How does an antibody grip a surface where charged and greasy side chains sit side by side? This site, on a glyoxalase-like domain-containing protein from Mycobacteriaceae, combines strands bearing arginines, glutamates and aromatic rings with proline-containing loops. A binder has to cover the nonpolar patches while finding partners for the polar groups it buries.

Target sequence: MPSPIRAVVVETTDPGPLTRFWSQLTGLPVTREHPDYASLRQPAGFFVEFVRVGEPKTVPNRVHLALRDPPRSTDPEGNEIVAG

Starting antibody Fv: VH: QVQLQESGAELVRPGASVKLSCKASGYTITYDDINWVKQRPGQGLEWIGNIYPPFGVTNYNQKFKDKATLTVDKSSNTAYIQLSSPTSEDSAVYYCTREENNRYYWGQGTTLTVSA VL: DIQLTQSPALMSASPGEKVTMTCSASSSVQFVYWYQQKPRSSPKPWIYLASNLASGVPARFSGSGSGTSYSLTISSMEAEDAATYYCQQADGIIPTFGGGTKLELK

H: and L: mark the antibody's heavy and light chains, each numbered sequentially, and residues without a prefix belong to the target. All structures and outcomes here come from computation, with nothing measured at the bench.

At the outset, H:D33 forms a salt bridge with R32, and H:Y52, H:F55 and H:V57 gather around Y37. H:E99, H:N102 and the backbone of L:A90 make polar contacts with R41, while L:F31 lies against P29 and R41 through P43. Each design is compared with the reference, meaning the best so far, which begins as this Fv.

The first design, H:N102S in CDR-H3, is predicted to weaken binding. The asparagine hydrogen bonds to R41 and to the backbone of Q42 and P43, whereas serine only grazes the loop, probably because it is too short. A new salt bridge from H:D32 to R32 does not make up the difference.

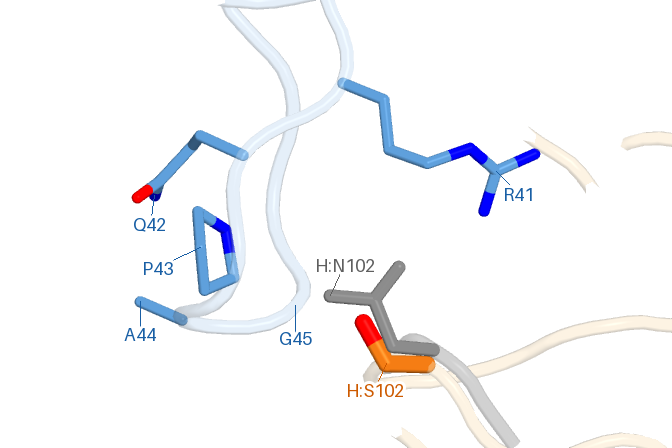
H:N102S beside target R41 through G45, with the old side chain gray, the new one orange and target residues blue. Here and below, any dashes link polar atoms that lie close in one sampled model; the text goes by what most predictions agree on, which may be fewer bonds.

With H:V57I in CDR-H2, predicted binding is essentially unchanged. Both side chains rest on H34 and Y37, so the extra carbon seems to fit without adding much.

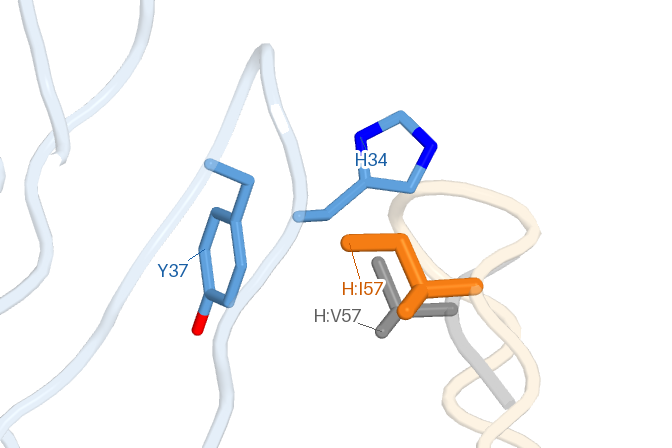
H:V57I next to target H34 and Y37.

Pairing H:Y52M with H:N102P is expected to hurt badly, and no reliable bound structure emerges. Methionine replaces a ring that lies against R32, Y37 and E49 and hydrogen bonds to E49. Proline removes the amide that holds the R41 loop and also constrains the backbone. Either could be responsible.

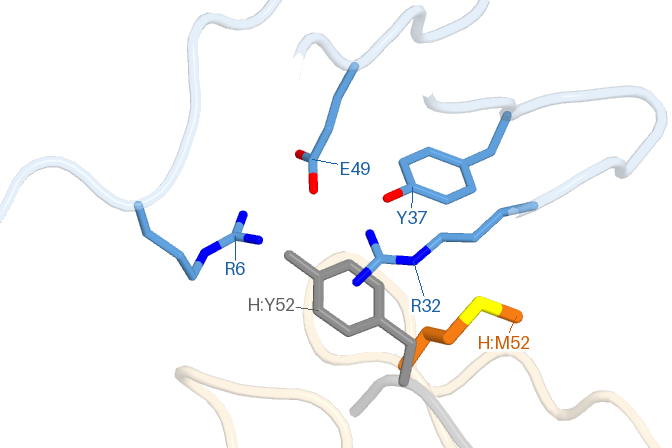
H:Y52M with target R6, R32, Y37 and E49.

The combination H:Y31G, H:Y52N, L:Q30N and L:F31I is predicted to weaken binding severely, again without a credible complex. H:Y31 only brushes R6, but H:Y52 and L:F31 offer broad aromatic faces to the target, and L:Q30 hydrogen bonds to the G27 backbone. Shrinking all of them plausibly removes too much support.

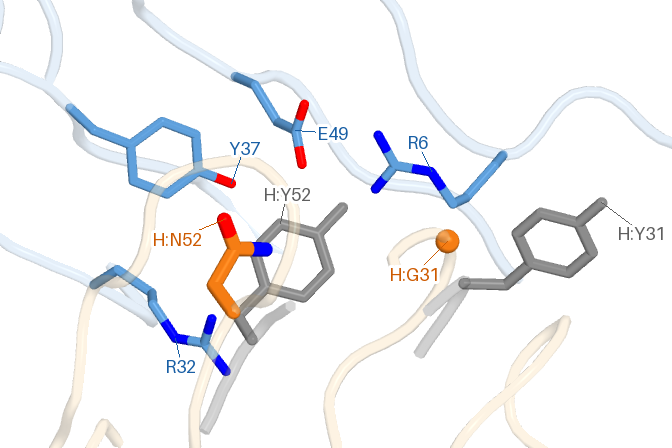
H:Y52N and H:Y31G near target R6, R32, Y37 and E49.

A design carrying H:Y31W, H:Y52Q, H:N102M and L:Q30E is also expected to hurt greatly. Its placement is too uncertain to read contacts from. Chemically, it enlarges the ring near R6, removes the one on R32, gives up the H:N102 amide and puts a negative charge by the G27 backbone.

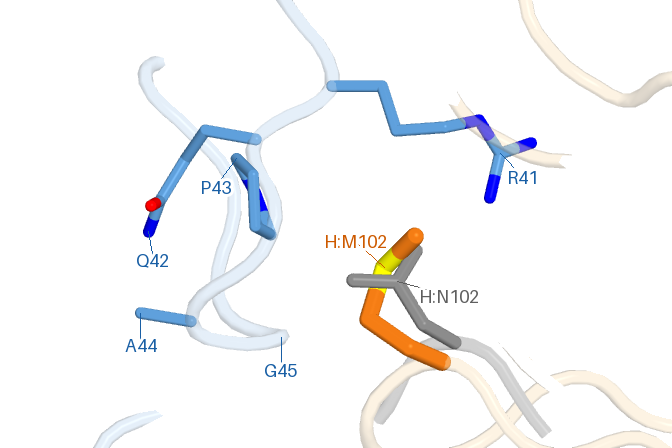
H:N102M, laid onto the reference pose, with target R41 through G45.

On its own, L:F31W in CDR-L1 is predicted to weaken binding. Tryptophan covers the same P29, R41, Q42 and P43 as phenylalanine, but H:N102 loses its hydrogen bonds to R41 and the Q42 backbone. The larger ring may disturb the fit of this loop against the heavy chain.

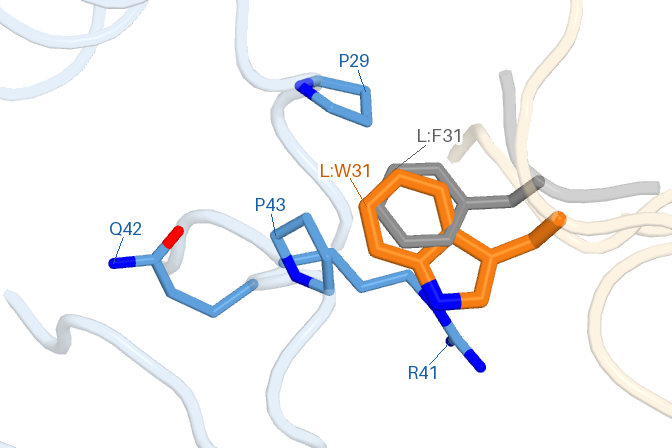
L:F31W against target P29, R41, Q42 and P43.

Together, L:Y33S and L:I93T are expected to hurt. The tyrosine's light touch on R41 and the isoleucine's packing on T31 and E33 both disappear, and the antibody shifts. Contacts form elsewhere, including a hydrogen bond from H:N59 to the T31 backbone, but H:F55 leaves V51 and H:N102 again lets go of R41 and Q42.

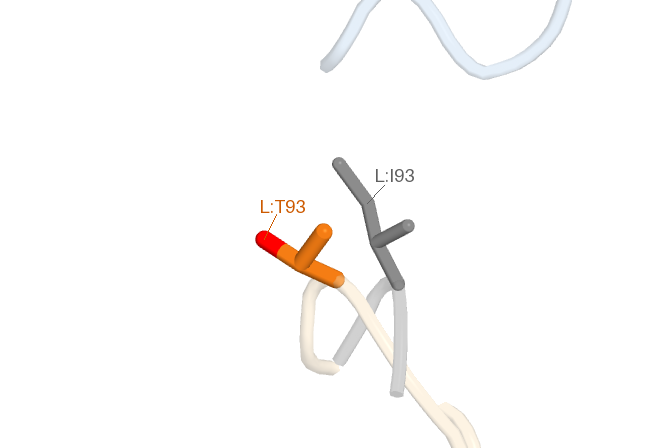
L:I93T, with the old binder laid onto the new pose and no target residue close enough to draw.

Next, H:N101R in CDR-H3 makes no appreciable difference to predicted binding. Where asparagine skims A44 and G45, arginine reaches far enough to lie against P4 and G45. It finds no salt bridge, which may be why the added contact counts for little.

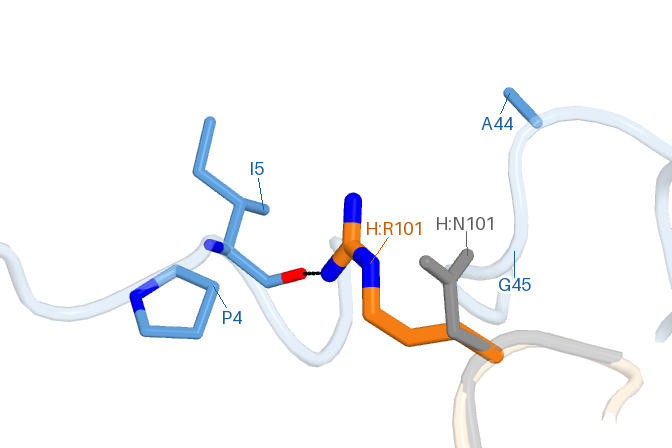
H:N101R near target P4, I5, A44 and G45.

The set H:Y52F, H:Y104F, L:D91N and L:I93L is expected neither to help nor to hurt. H:F52 keeps R32 and Y37 but loses E49, and H:F104 gives up a faint contact with R41. In CDR-L3, L:N91 stays on P29, while L:L93 moves from T31 and E33 to V30, T31 and R32. This suggests that the ring at H:52 matters more than its hydroxyl, although the other swaps could mask a cost.

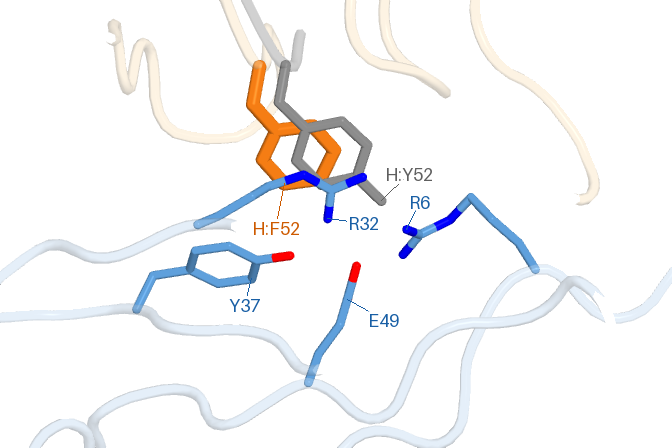
H:Y52F with target R6, R32, Y37 and E49.

Trimming the CDR-L3 isoleucine with L:I93V leaves predicted binding about level. Valine still meets T31 and E33, so a slightly smaller hydrophobic group appears sufficient.

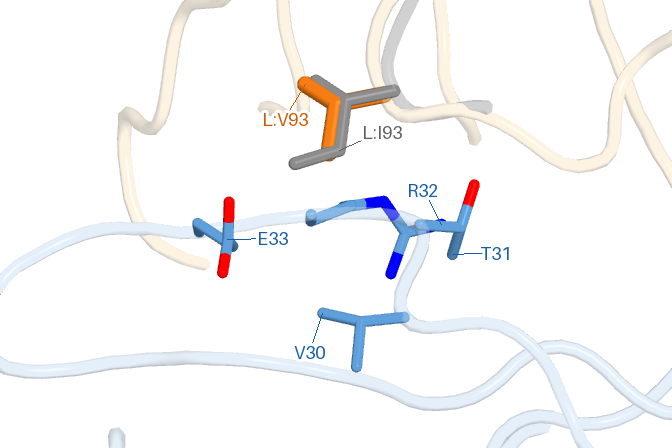
L:I93V alongside target V30 through E33.

For H:D32R with L:Y33N, the prediction is much weaker binding and no dependable bound arrangement. H:D32 has no lasting target contact and L:Y33 only a marginal one with R41, so direct contacts explain little. Turning an acid into a base near an arginine-bearing surface may be costly, as may losing the tyrosine's bulk.

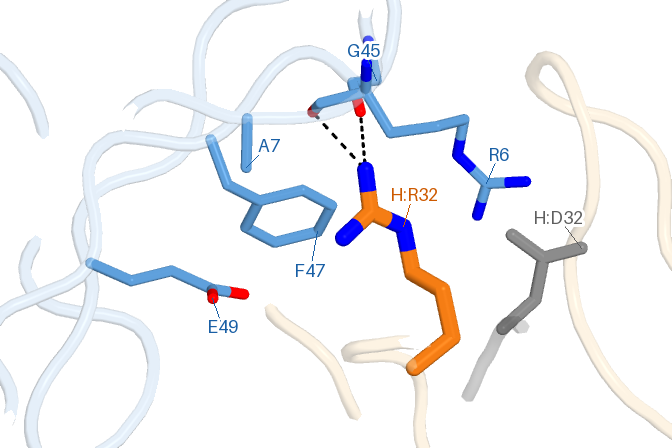
H:D32R near target R6, A7, G45, F47 and E49.

Combining H:N101R with L:P95Q is predicted to strengthen binding. The arginine rests on G45, the CDR-L3 glutamine just reaches R41 where proline had no steady contact, and L:I93 extends onto V30. Since H:N101R alone was neutral, L:P95Q seems to contribute, by itself or through the pairing, perhaps by letting its loop settle differently. Both swaps go into the new reference.

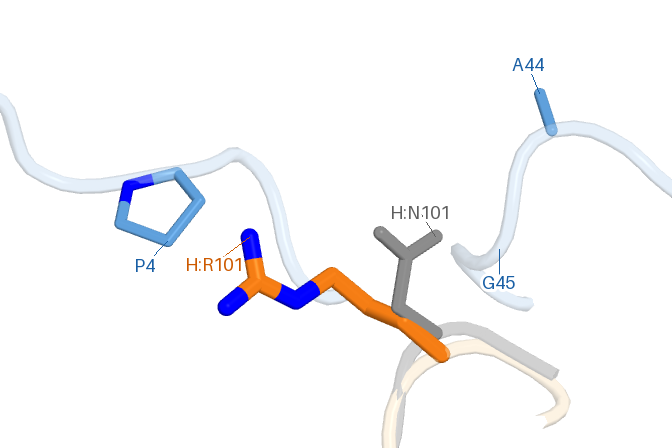
H:N101R with target P4, A44 and G45.

Against that reference, H:F55I plus H:N59L in CDR-H2 is expected to hurt. Isoleucine keeps Y37 but loses the ring's contact with V51, and leucine drops the asparagine's slight contact with T31. The two effects cannot be separated here.

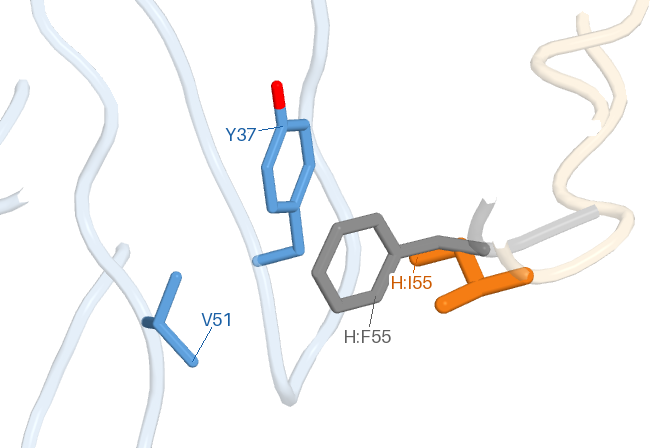
H:F55I beside target Y37 and V51.

Weaker binding is also predicted for H:F55Y, H:R101N, L:D91N and L:Q95S together. Tyrosine preserves the packing on Y37 and V51, but H:N101 hardly reaches G45, L:N91 loosens from P29 and L:S95 leaves R41. Nearby, L:Q30 trades its G27 hydrogen bond for packing on P29, L:F31 comes off P29, and H:N102 loses its bond to Q42. The damage seems spread across the target's loops.

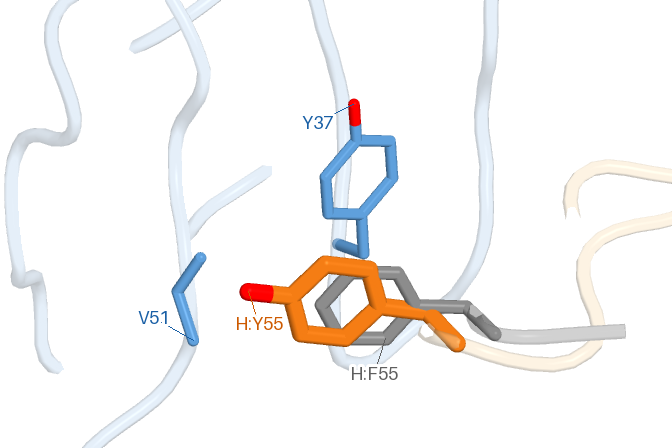
H:F55Y beside target Y37 and V51.

Making H:E99I and L:F31A together is expected to hurt severely, with no trustworthy complex to inspect. One swap removes the salt bridge to R41, and the other removes the ring covering R41 and its neighbors. That arginine is probably left with neither its countercharge nor its cover.

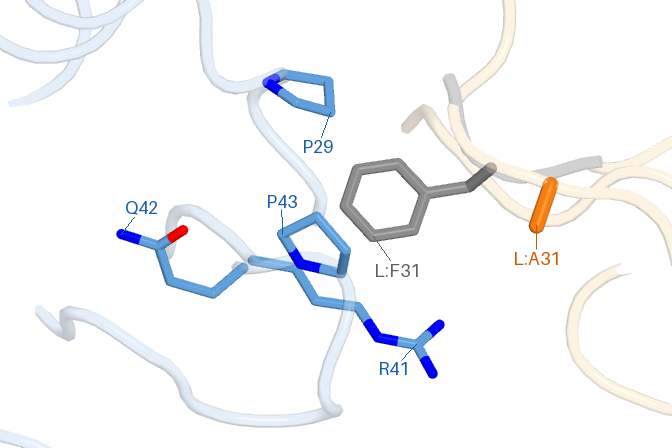
L:F31A with target P29, R41, Q42 and P43.

The pair H:Y31V and L:I93E is predicted to weaken binding greatly. Valine retains the packing that H:Y31 now makes on R6. Glutamate lies against T31 and R32 and hydrogen bonds to the E33 backbone, but it loses V30 and brings its charge close to that of E33. Repulsion is the likely culprit, though it is not isolated, and new hydrogen bonds from H:N59 to the T31 backbone and L:Y33 to R41 do not rescue the design.

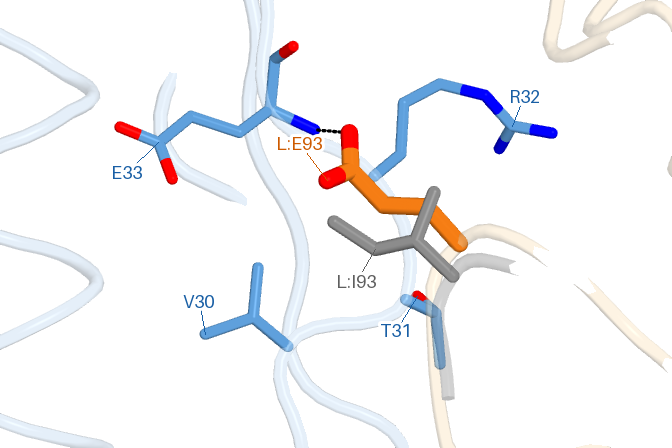
L:I93E alongside target V30 through E33.

A design with H:F55R, H:V57I, L:D91N and L:I93L is expected to help. H:R55 keeps Y37 while giving up V51, and H:I57 spans H34 and Y37, where this reference's valine meets only H34. L:N91 remains on P29, and L:L93 lines T31, R32 and E33. In addition, H:Y104 and L:Y33 now hydrogen bond to R41. Arginine can pair favorably with an aromatic face such as Y37, and the other three swaps have appeared in neutral designs, but no single one can claim the gain. All four carry forward.

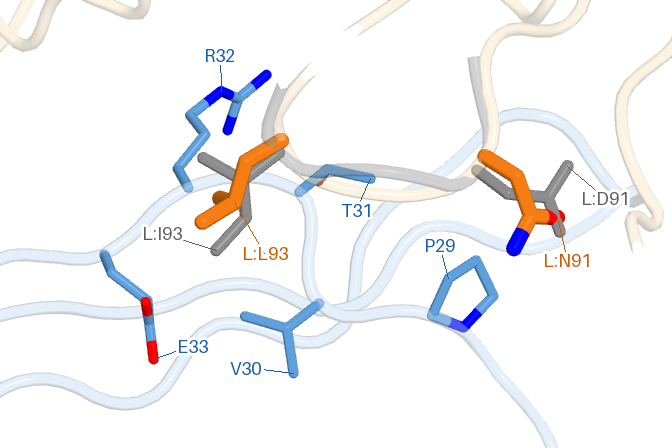
L:I93L and L:D91N with target P29 through E33.

Adding H:P54K in CDR-H2 is predicted to strengthen binding further, and this becomes the reference. Neither proline nor lysine makes a steady target contact. The only gain is that H:E99 now packs against R41 as well as pairing with its charge. An indirect effect of freeing the backbone is possible, but the contacts do not establish the cause.

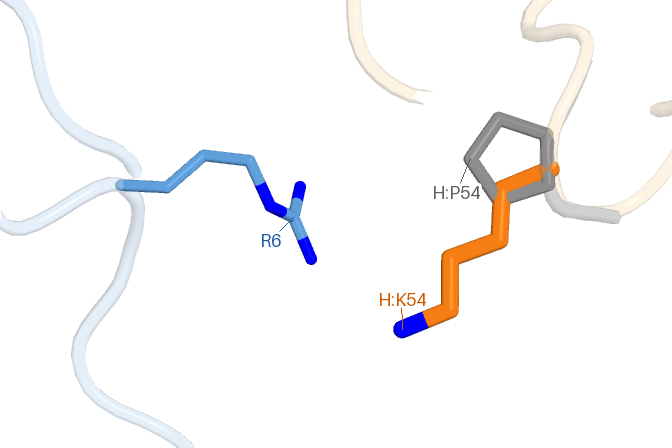
H:P54K with target R6.

That last design is the best overall, with a confidently modelled interface and much stronger predicted binding than the starting Fv. It carries H:P54K, H:F55R, H:V57I, H:N101R, L:D91N, L:I93L and L:P95Q.

Final sequence: VH: QVQLQESGAELVRPGASVKLSCKASGYTITYDDINWVKQRPGQGLEWIGNIYPKRGITNYNQKFKDKATLTVDKSSNTAYIQLSSPTSEDSAVYYCTREERNRYYWGQGTTLTVSA VL: DIQLTQSPALMSASPGEKVTMTCSASSSVQFVYWYQQKPRSSPKPWIYLASNLASGVPARFSGSGSGTSYSLTISSMEAEDAATYYCQQANGLIQTFGGGTKLELK

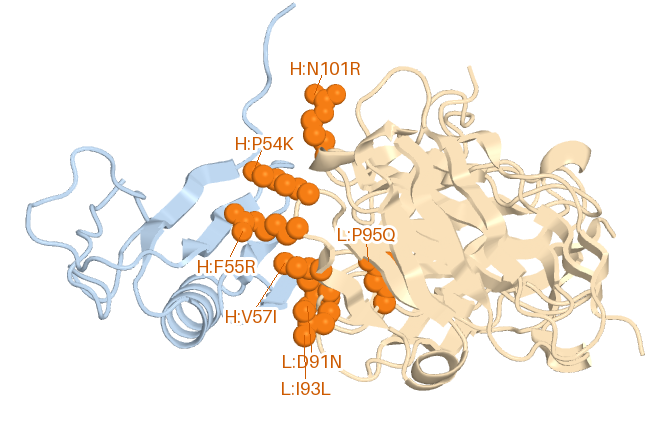
The whole final complex, with the target pale blue, the binder pale orange and side chains that differ from the start as orange spheres.

The predictions favor a binder built around R41. It takes an acid at H:99, an asparagine at H:102 that also holds the Q42 and P43 backbone, tyrosines at H:104 and L:33, and a hydrogen bond from the L:A90 backbone. Phenylalanine at L:31 covers this region, with L:Q30 anchoring the G27 backbone nearby. The pairing of H:R101 and L:Q95 is favored at its margins.

Along the strands, the models favor an acid at H:33 and an aromatic ring at H:52 for R32, and a branched hydrophobic residue at H:57 for H34 and Y37. L:93 suits an aliphatic side chain along V30 through E33, with leucine in the best design. H:55 can trade its ring for arginine in the right company, and lysine is preferred to proline at H:54.

The clearest things to avoid are serine at H:102 and tryptophan at L:31. On the evidence of combined swaps, the predictions also disfavor an acid at L:93 beside E33, a nonaromatic residue at H:52, and stripping away the side chains that surround R41.